Interviewer: The target is ribonuclease P/MRP protein subunit POP5 from Hanseniaspora: MVRLKNRYILFEILYPPTGETLSENIILQHRHQKNNEKLNITSKMIVYELKKMIRIYLGDQGLAKANIMLQMKYFNSTTSMGILKCSFDFYKIVILGLSMIQQLSTGGDNGSFIKGMFINVLKLSATIKKVEEFGIERNKKLIKRINFAQRKNNNLNIDFESVDKSIIIQIF

The starting nanobody, numbered sequentially along its chain, is: EVQLVESGGGVVQPGGSLRLSCVASRIISRERFLAWYRQTPGNQRDWLATILDDDEPIYADSVKGRFTVSRDNAKNTVYLQMNSLRPEDTALYYCRDLLRHYWGQGTLVTVSS

A model of the two together, with the target as the first chain:
Amino acid sequence: MVRLKNRYILFEILYPPTGETLSENIILQHRHQKNNEKLNITSKMIVYELKKMIRIYLGDQGLAKANIMLQMKYFNSTTSMGILKCSFDFYKIVILGLSMIQQLSTGGDNGSFIKGMFINVLKLSATIKKVEEFGIERNKKLIKRINFAQRKNNNLNIDFESVDKSIIIQIF
Amino acid sequence: EVQLVESGGGVVQPGGSLRLSCVASRIISRERFLAWYRQTPGNQRDWLATILDDDEPIYADSVKGRFTVSRDNAKNTVYLQMNSLRPEDTALYYCRDLLRHYWGQGTLVTVSS
């Protein structure tokens, strides 16, 4: 029996910076909606686009390889952070596919897209514990940066500390 | 900390060639996953090519056959050789570290007669 090895990819979605200042843009890039607007990004949308990009550029064989052990272990639409499980042998194909993603289909009744976003890979590890620990520590630092930027820009009414509790306390 | 610096942009006539460089301030990592992107005014950044370690680069259909990625590990540099340039290749070109999320500041390529 061949020993099957895993890799875990911690990633985030960054959204188009549409603000006028650097402090405004750091907030906008890490949040995809205000309270009364919802984009409803799901793990299925991300996996669908990932597989689509791999198939387009690496064919059915590349997709078959990437699919081995491919599973979204975690995704939080509020923080736009997720953890993908994939095989050790083919994790590079998954990273390649993630790099190609420039839009997500929202699905819906009119086939809308979220455009201009991209996937930011934060950590690669053999164990899910290491990527979770990394994500928690990074999110703590990110909240501090966002809170500082928010004090400099009163136009943004976002409470990132309440939004990020699930990461800090590991609610999935 | 790692900084990426793109260079080599400029003005060139259609059909011409340019070679862009992406230099890291230090060795980025053993797993050297870099990609090139470009952005035209009013549009999102478009993926062009990705090089993973010593594997053959993968190219977007729009540039396949015209653009070539190469690497000089001694100089910690990745190159984008652009041939048979067209006016639609006019854009700000970026390199990106796929595992550490570093972008360069971009280098401008203008293709005009």

Designer: All the structures and outcomes here are computational predictions, not measurements.

Interviewer: What does H101N, in the binder's CDR3, do?

Designer: It is expected to enhance affinity greatly. Binder His101 rests against target Phe118 and Asn120, whereas asparagine keeps only the Asn120 contact. A smaller polar side chain may fit more comfortably beside this target strand, though the contacts alone don't explain so large a gain. This mutant becomes the current lead.

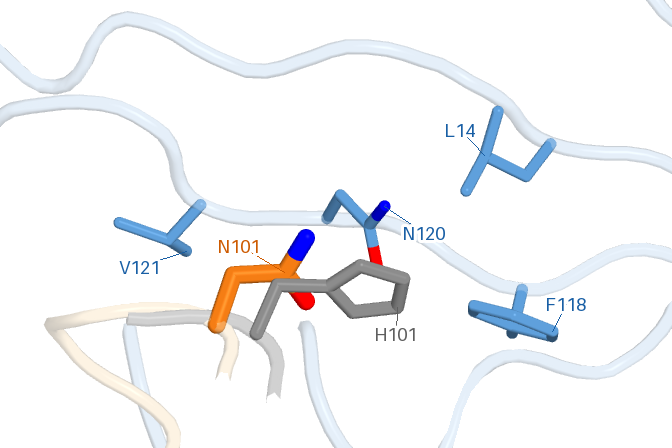
H101N is shown with the old side chain in gray, the new one in orange, and target Leu14, Phe118, Asn120 and Val121 in blue. Each close-up shows one of several predicted models, with close polar atoms joined by dashes; the discussion ignores those that don't recur across predictions.

Interviewer: How about adding F33L, in CDR1?

Designer: That mutant is expected to be a much weaker binder than the current lead. Binder Phe33 lies against Tyr91, Lys92 and Ile95 on a target helix, and leucine misses Tyr91. Elsewhere, binder Leu52 leaves target Lys92, and hydrogen bonds to target Ser99 and Gln102 disappear, so the cost may be spread across the interface. Phe33 stays.

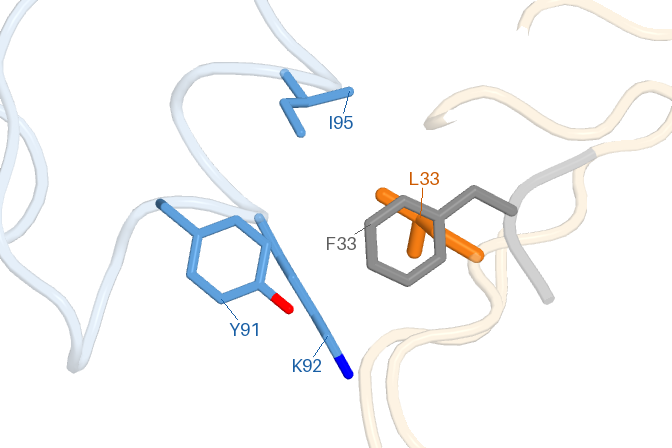
F33L is shown beside target Tyr91, Lys92 and Ile95.

Interviewer: What happens with R96G, in CDR3?

Designer: It is expected to reduce affinity sharply. In the current lead, binder Arg96 hydrogen-bonds to target Asn120 and the backbone of target Ile119. Glycine has no side chain to reach that strand, which plausibly accounts for the drop, but the mutant cannot be placed reliably on the target. Arginine is kept.

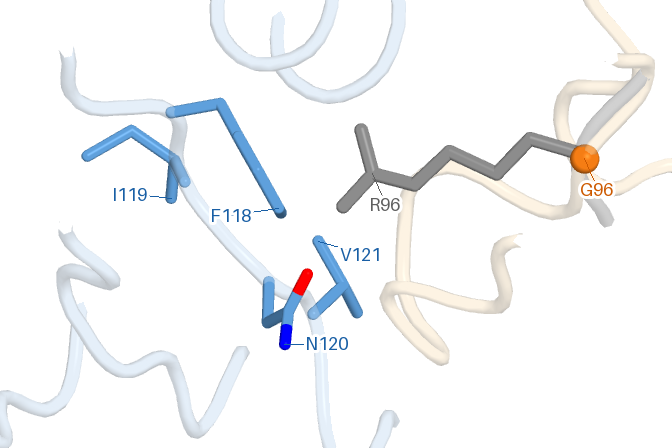
R96G is laid onto the earlier design's pose, with target Phe118, Ile119, Asn120 and Val121.

Interviewer: And F33Y, back in CDR1?

Designer: A much weaker binder is expected, so the current lead stands. Tyrosine touches the same target residues as phenylalanine: Tyr91, Lys92 and Ile95. The one contact lost is the hydrogen bond from the backbone of binder Trp47 to target Gln102. The added hydroxyl may be awkward to accommodate, but the contacts leave the size of the effect unexplained.

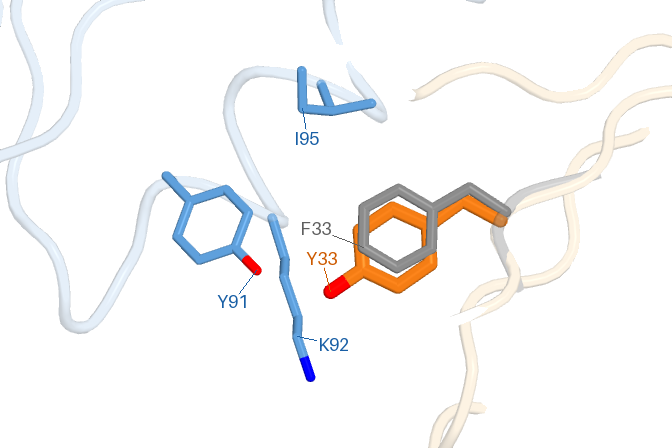
F33Y appears with target Tyr91, Lys92 and Ile95.

Interviewer: What does the CDR2 substitution I58L give?

Designer: It is expected to reduce affinity substantially. Binder Ile58 sits against target Tyr57 and Leu96, a hydrophobic patch formed by helical residues. Leucine is the same size but branches farther from the backbone, so shape may matter here. That remains an inference, since the mutant's binding position is uncertain. Isoleucine remains.

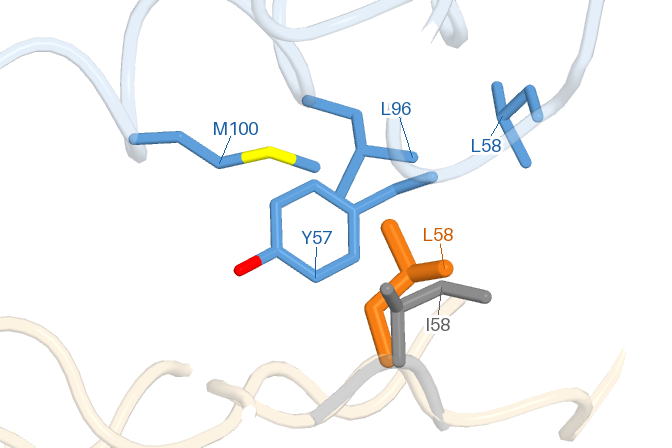
I58L is overlaid on the earlier design's pose, near target Tyr57, Leu58, Leu96 and Met100.

Interviewer: How does L98H, in CDR3, fare?

Designer: This mutant is expected to bind far more weakly and is set aside. Binder Leu98 nestles against target Ser99 on the helix. Histidine brings a flat, polar ring that may suit that space poorly, although there is no dependable model of its contacts.

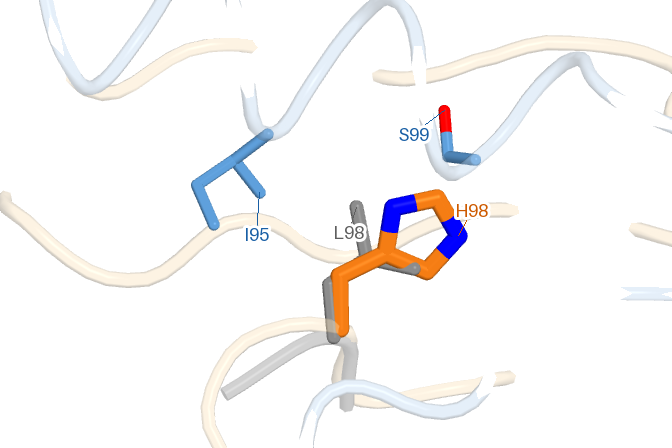
L98H is placed on the earlier design's pose, beside target Ile95 and Ser99.

Interviewer: And L98G at the same position?

Designer: Glycine, too, is expected to reduce affinity greatly. It removes the side chain that meets target Ser99, and no convincing bound arrangement emerges. Lost packing and a more flexible loop could both contribute. The current lead keeps Leu98.

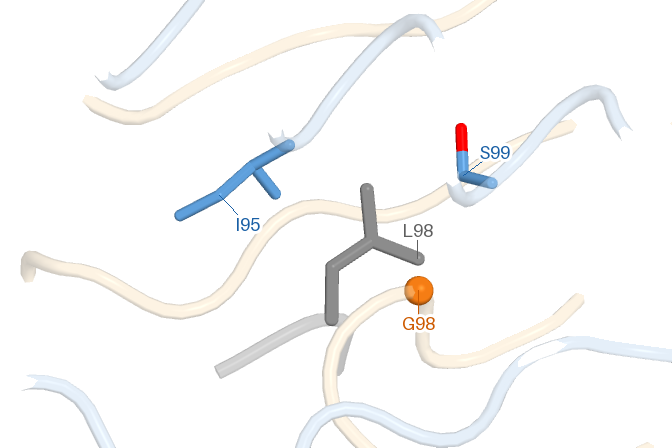
L98G is shown with target Ile95 and Ser99.

Interviewer: What about R96W, also in CDR3?

Designer: It is expected to be a weaker binder. Tryptophan leans on target Phe118 and Asn120, replacing arginine's hydrogen bonds to that strand. Binder Phe33 also loses target Tyr91, while binder Gln44 and Thr50 lose their respective hydrogen bonds to the target's Gly116 backbone and Ser99. The ring's packing apparently fails to repay those losses, and Arg96 stays.

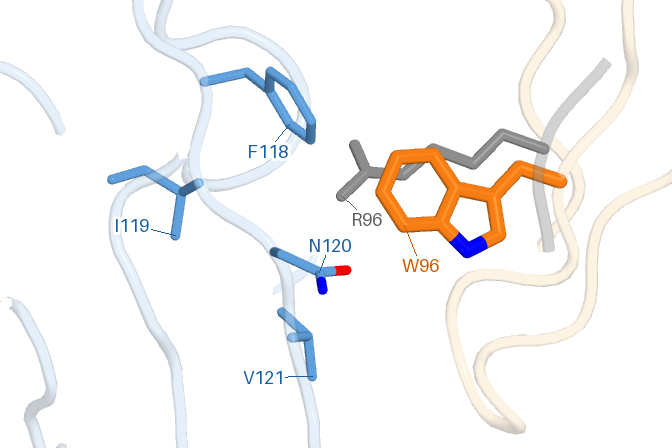
R96W is drawn with target Phe118, Ile119, Asn120 and Val121.

Interviewer: What comes of D55G, in CDR2?

Designer: A large reduction in affinity is expected. In the current lead, binder Asp55 forms a salt bridge with target Lys92, while glycine makes no lasting contact. Binder Leu52 also loses that lysine, and binder Thr50 loses its hydrogen bond to target Ser99. This suggests that negative charge near the lysine helps seat CDR2. Aspartate is retained.

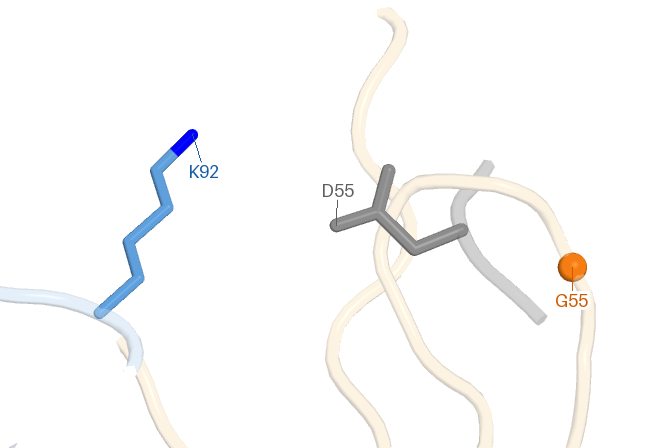
D55G is shown alongside target Lys92.

Interviewer: How does L98Y compare, in CDR3?

Designer: It is expected to be a much weaker binder, leaving the current lead unchanged. Leucine's contact with target Ser99 gives way to a complex too uncertain to interpret. With histidine, glycine and tyrosine all faring badly, I infer that this spot prefers a medium-sized aliphatic side chain.

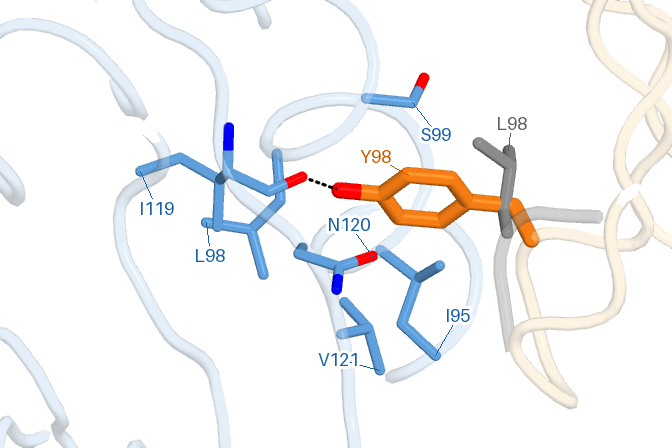
Binder L98Y appears with the target's Ile95, Leu98, Ser99, Ile119, Asn120 and Val121.

Interviewer: What does F33M do in CDR1?

Designer: It is expected to enhance affinity. Of phenylalanine's target partners, Tyr91, Lys92 and Ile95, methionine keeps only Lys92, and the binder shifts its position. Its framework residue Gln44 now meets target Leu14 and Tyr15 and hydrogen-bonds to the Tyr15 backbone in place of the Gly116 backbone. Hydrogen bonds from the binder's Arg45 backbone to target Gln102, and from binder Thr50 to target Ser99, are lost.

Methionine's flexible, unbranched chain may allow a seating that leucine and the aromatic rings do not. This mutant, carrying H101N+F33M, becomes the current lead.

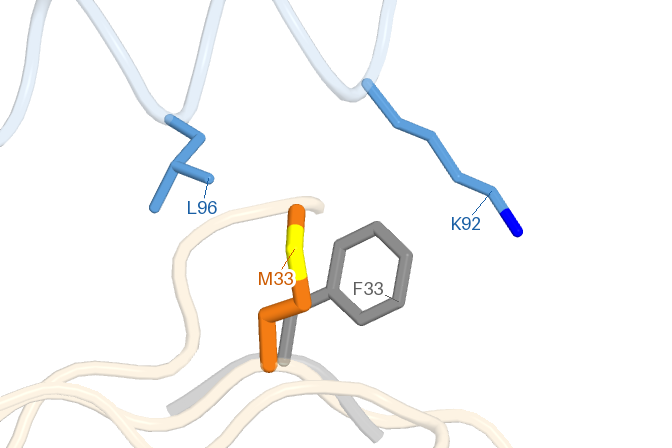
F33M is shown with the old binder laid onto the new pose, beside target Lys92 and Leu96.

Interviewer: On that background, what about I58V in CDR2?

Designer: That substitution is expected to reduce affinity. Binder Ile58 touches both Tyr57 and Leu96 of the target, but valine, one carbon smaller, reaches only Tyr57. Together with the leucine result, this suggests that the patch favors both isoleucine's reach and its branching. Ile58 is kept.

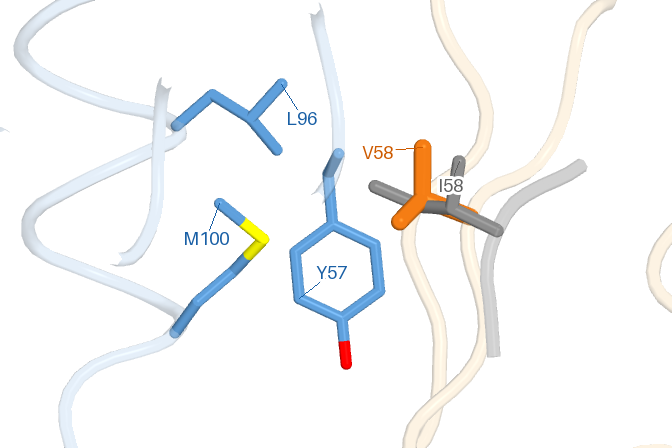
I58V is drawn with target Tyr57, Leu96 and Met100.

Interviewer: And N101V, in CDR3?

Designer: A weaker binder is expected. In the shifted pose, binder Asn101 hydrogen-bonds to the backbone of target Val121, whereas valine can only rest against that residue. Binder Arg96 gains hydrogen bonds to target Asn120 and the Val121 backbone but leaves target Phe118. A compact amide seems to suit this strand better than either valine or the original histidine, so Asn101 stays.

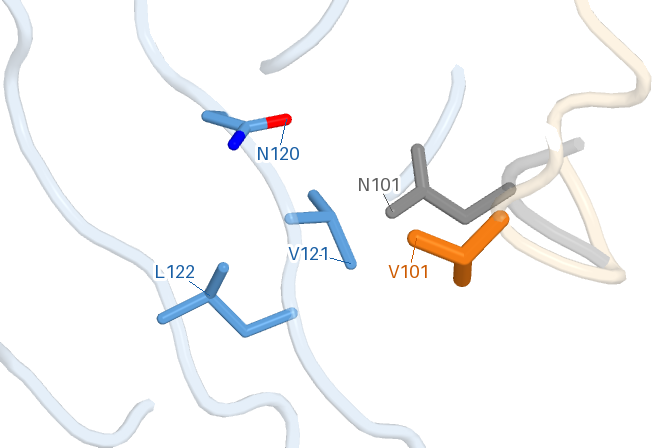
N101V appears beside target Asn120, Val121 and Leu122.

Interviewer: How does R96K turn out, in the same loop?

Designer: It is expected to reduce affinity. Binder Arg96 now lies against target Phe118, while lysine only grazes target Asn120 and Val121. Binder Asn101 also trades its hydrogen bond to the Val121 backbone for contact with target Leu122. Positive charge alone appears insufficient, and arginine's length and flat, hydrogen-bonding tip may be what count. The current lead holds.

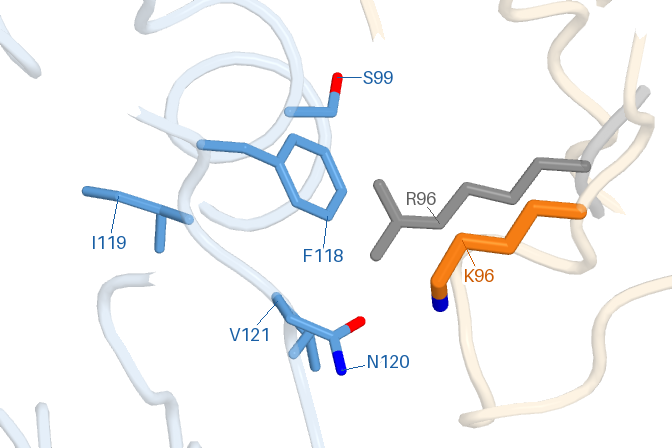
R96K is shown with target Ser99, Phe118, Ile119, Asn120 and Val121.

Interviewer: What is the effect of L52D, in CDR2?

Designer: The mutant is expected to be a far weaker binder and is not carried forward. Binder Leu52 makes a hydrophobic contact with target Leu96, whereas aspartate merely brushes target Lys92, despite their opposite charges. Binder Gln44 leaves target Leu14 and Tyr15 for Gly116, and binder Arg96 gains a hydrogen bond to target Asn120. Putting a charge by the hydrophobic patch probably disturbs the wider fit.

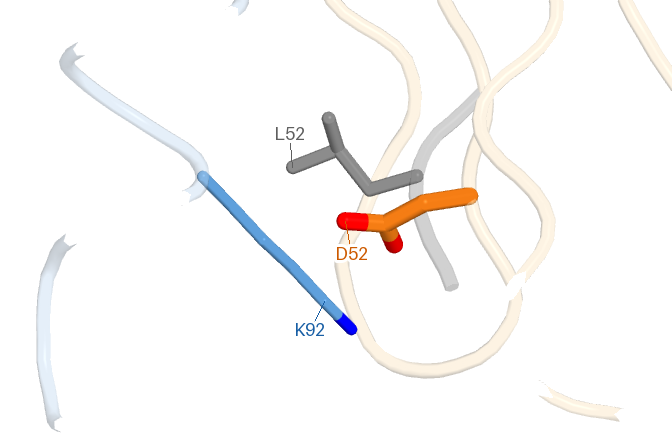
L52D is shown with the old binder laid onto the new pose, near target Lys92.

Interviewer: Which design comes out best overall?

Designer: The H101N+F33M mutant, which is expected to be a much stronger binder than the starting nanobody and has a confidently predicted interface. Its sequence is: EVQLVESGGGVVQPGGSLRLSCVASRIISRERMLAWYRQTPGNQRDWLATILDDDEPIYADSVKGRFTVSRDNAKNTVYLQMNSLRPEDTALYYCRDLLRNYWGQGTLVTVSS

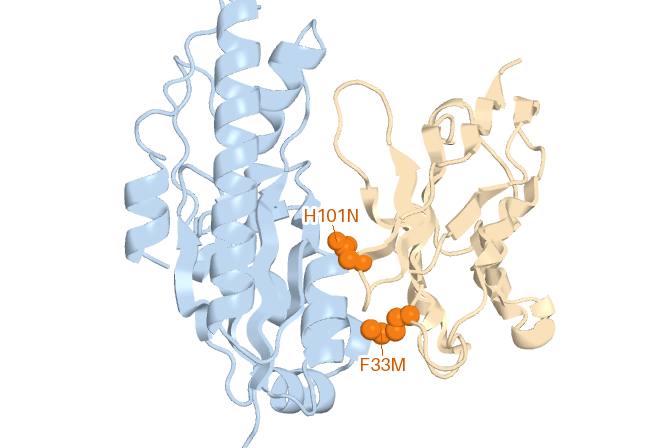
The whole final complex shows the target in pale blue and the binder in pale orange, with the H101N+F33M side chains as orange spheres.

Interviewer: So what does this target want from a binder?

Designer: Along the target's helical surface, the predictions favor aliphatic side chains of particular shapes. Binder Leu52, Ile58 and Leu98 gather around target Leu96, with Ile58 also reaching target Tyr57 and Leu98 meeting target Ser99. Near target Lys92, they favor flexible methionine at binder position 33 and an acidic CDR2. Binder Asp53 makes the salt bridge in the final model, and removing Asp55 is costly in the earlier pose.

Along the target strand, they favor binder Arg96 against target Phe118, and the small, polar Asn101 bonding to the target's Val121 backbone. The binder's framework takes part too, though no substitution tests it: Tyr37, Gln44, Arg45 and Trp103 surround target Phe118, while Trp47 meets target Tyr57 and Met100.

In the binder, the predictions argue against glycine at 55, 96 or 98, rings at 96 or 98, aspartate at 52, leucine or tyrosine at 33, and histidine or valine at 101. Even conservative swaps, such as leucine or valine for Ile58 and lysine for Arg96, are expected to reduce affinity.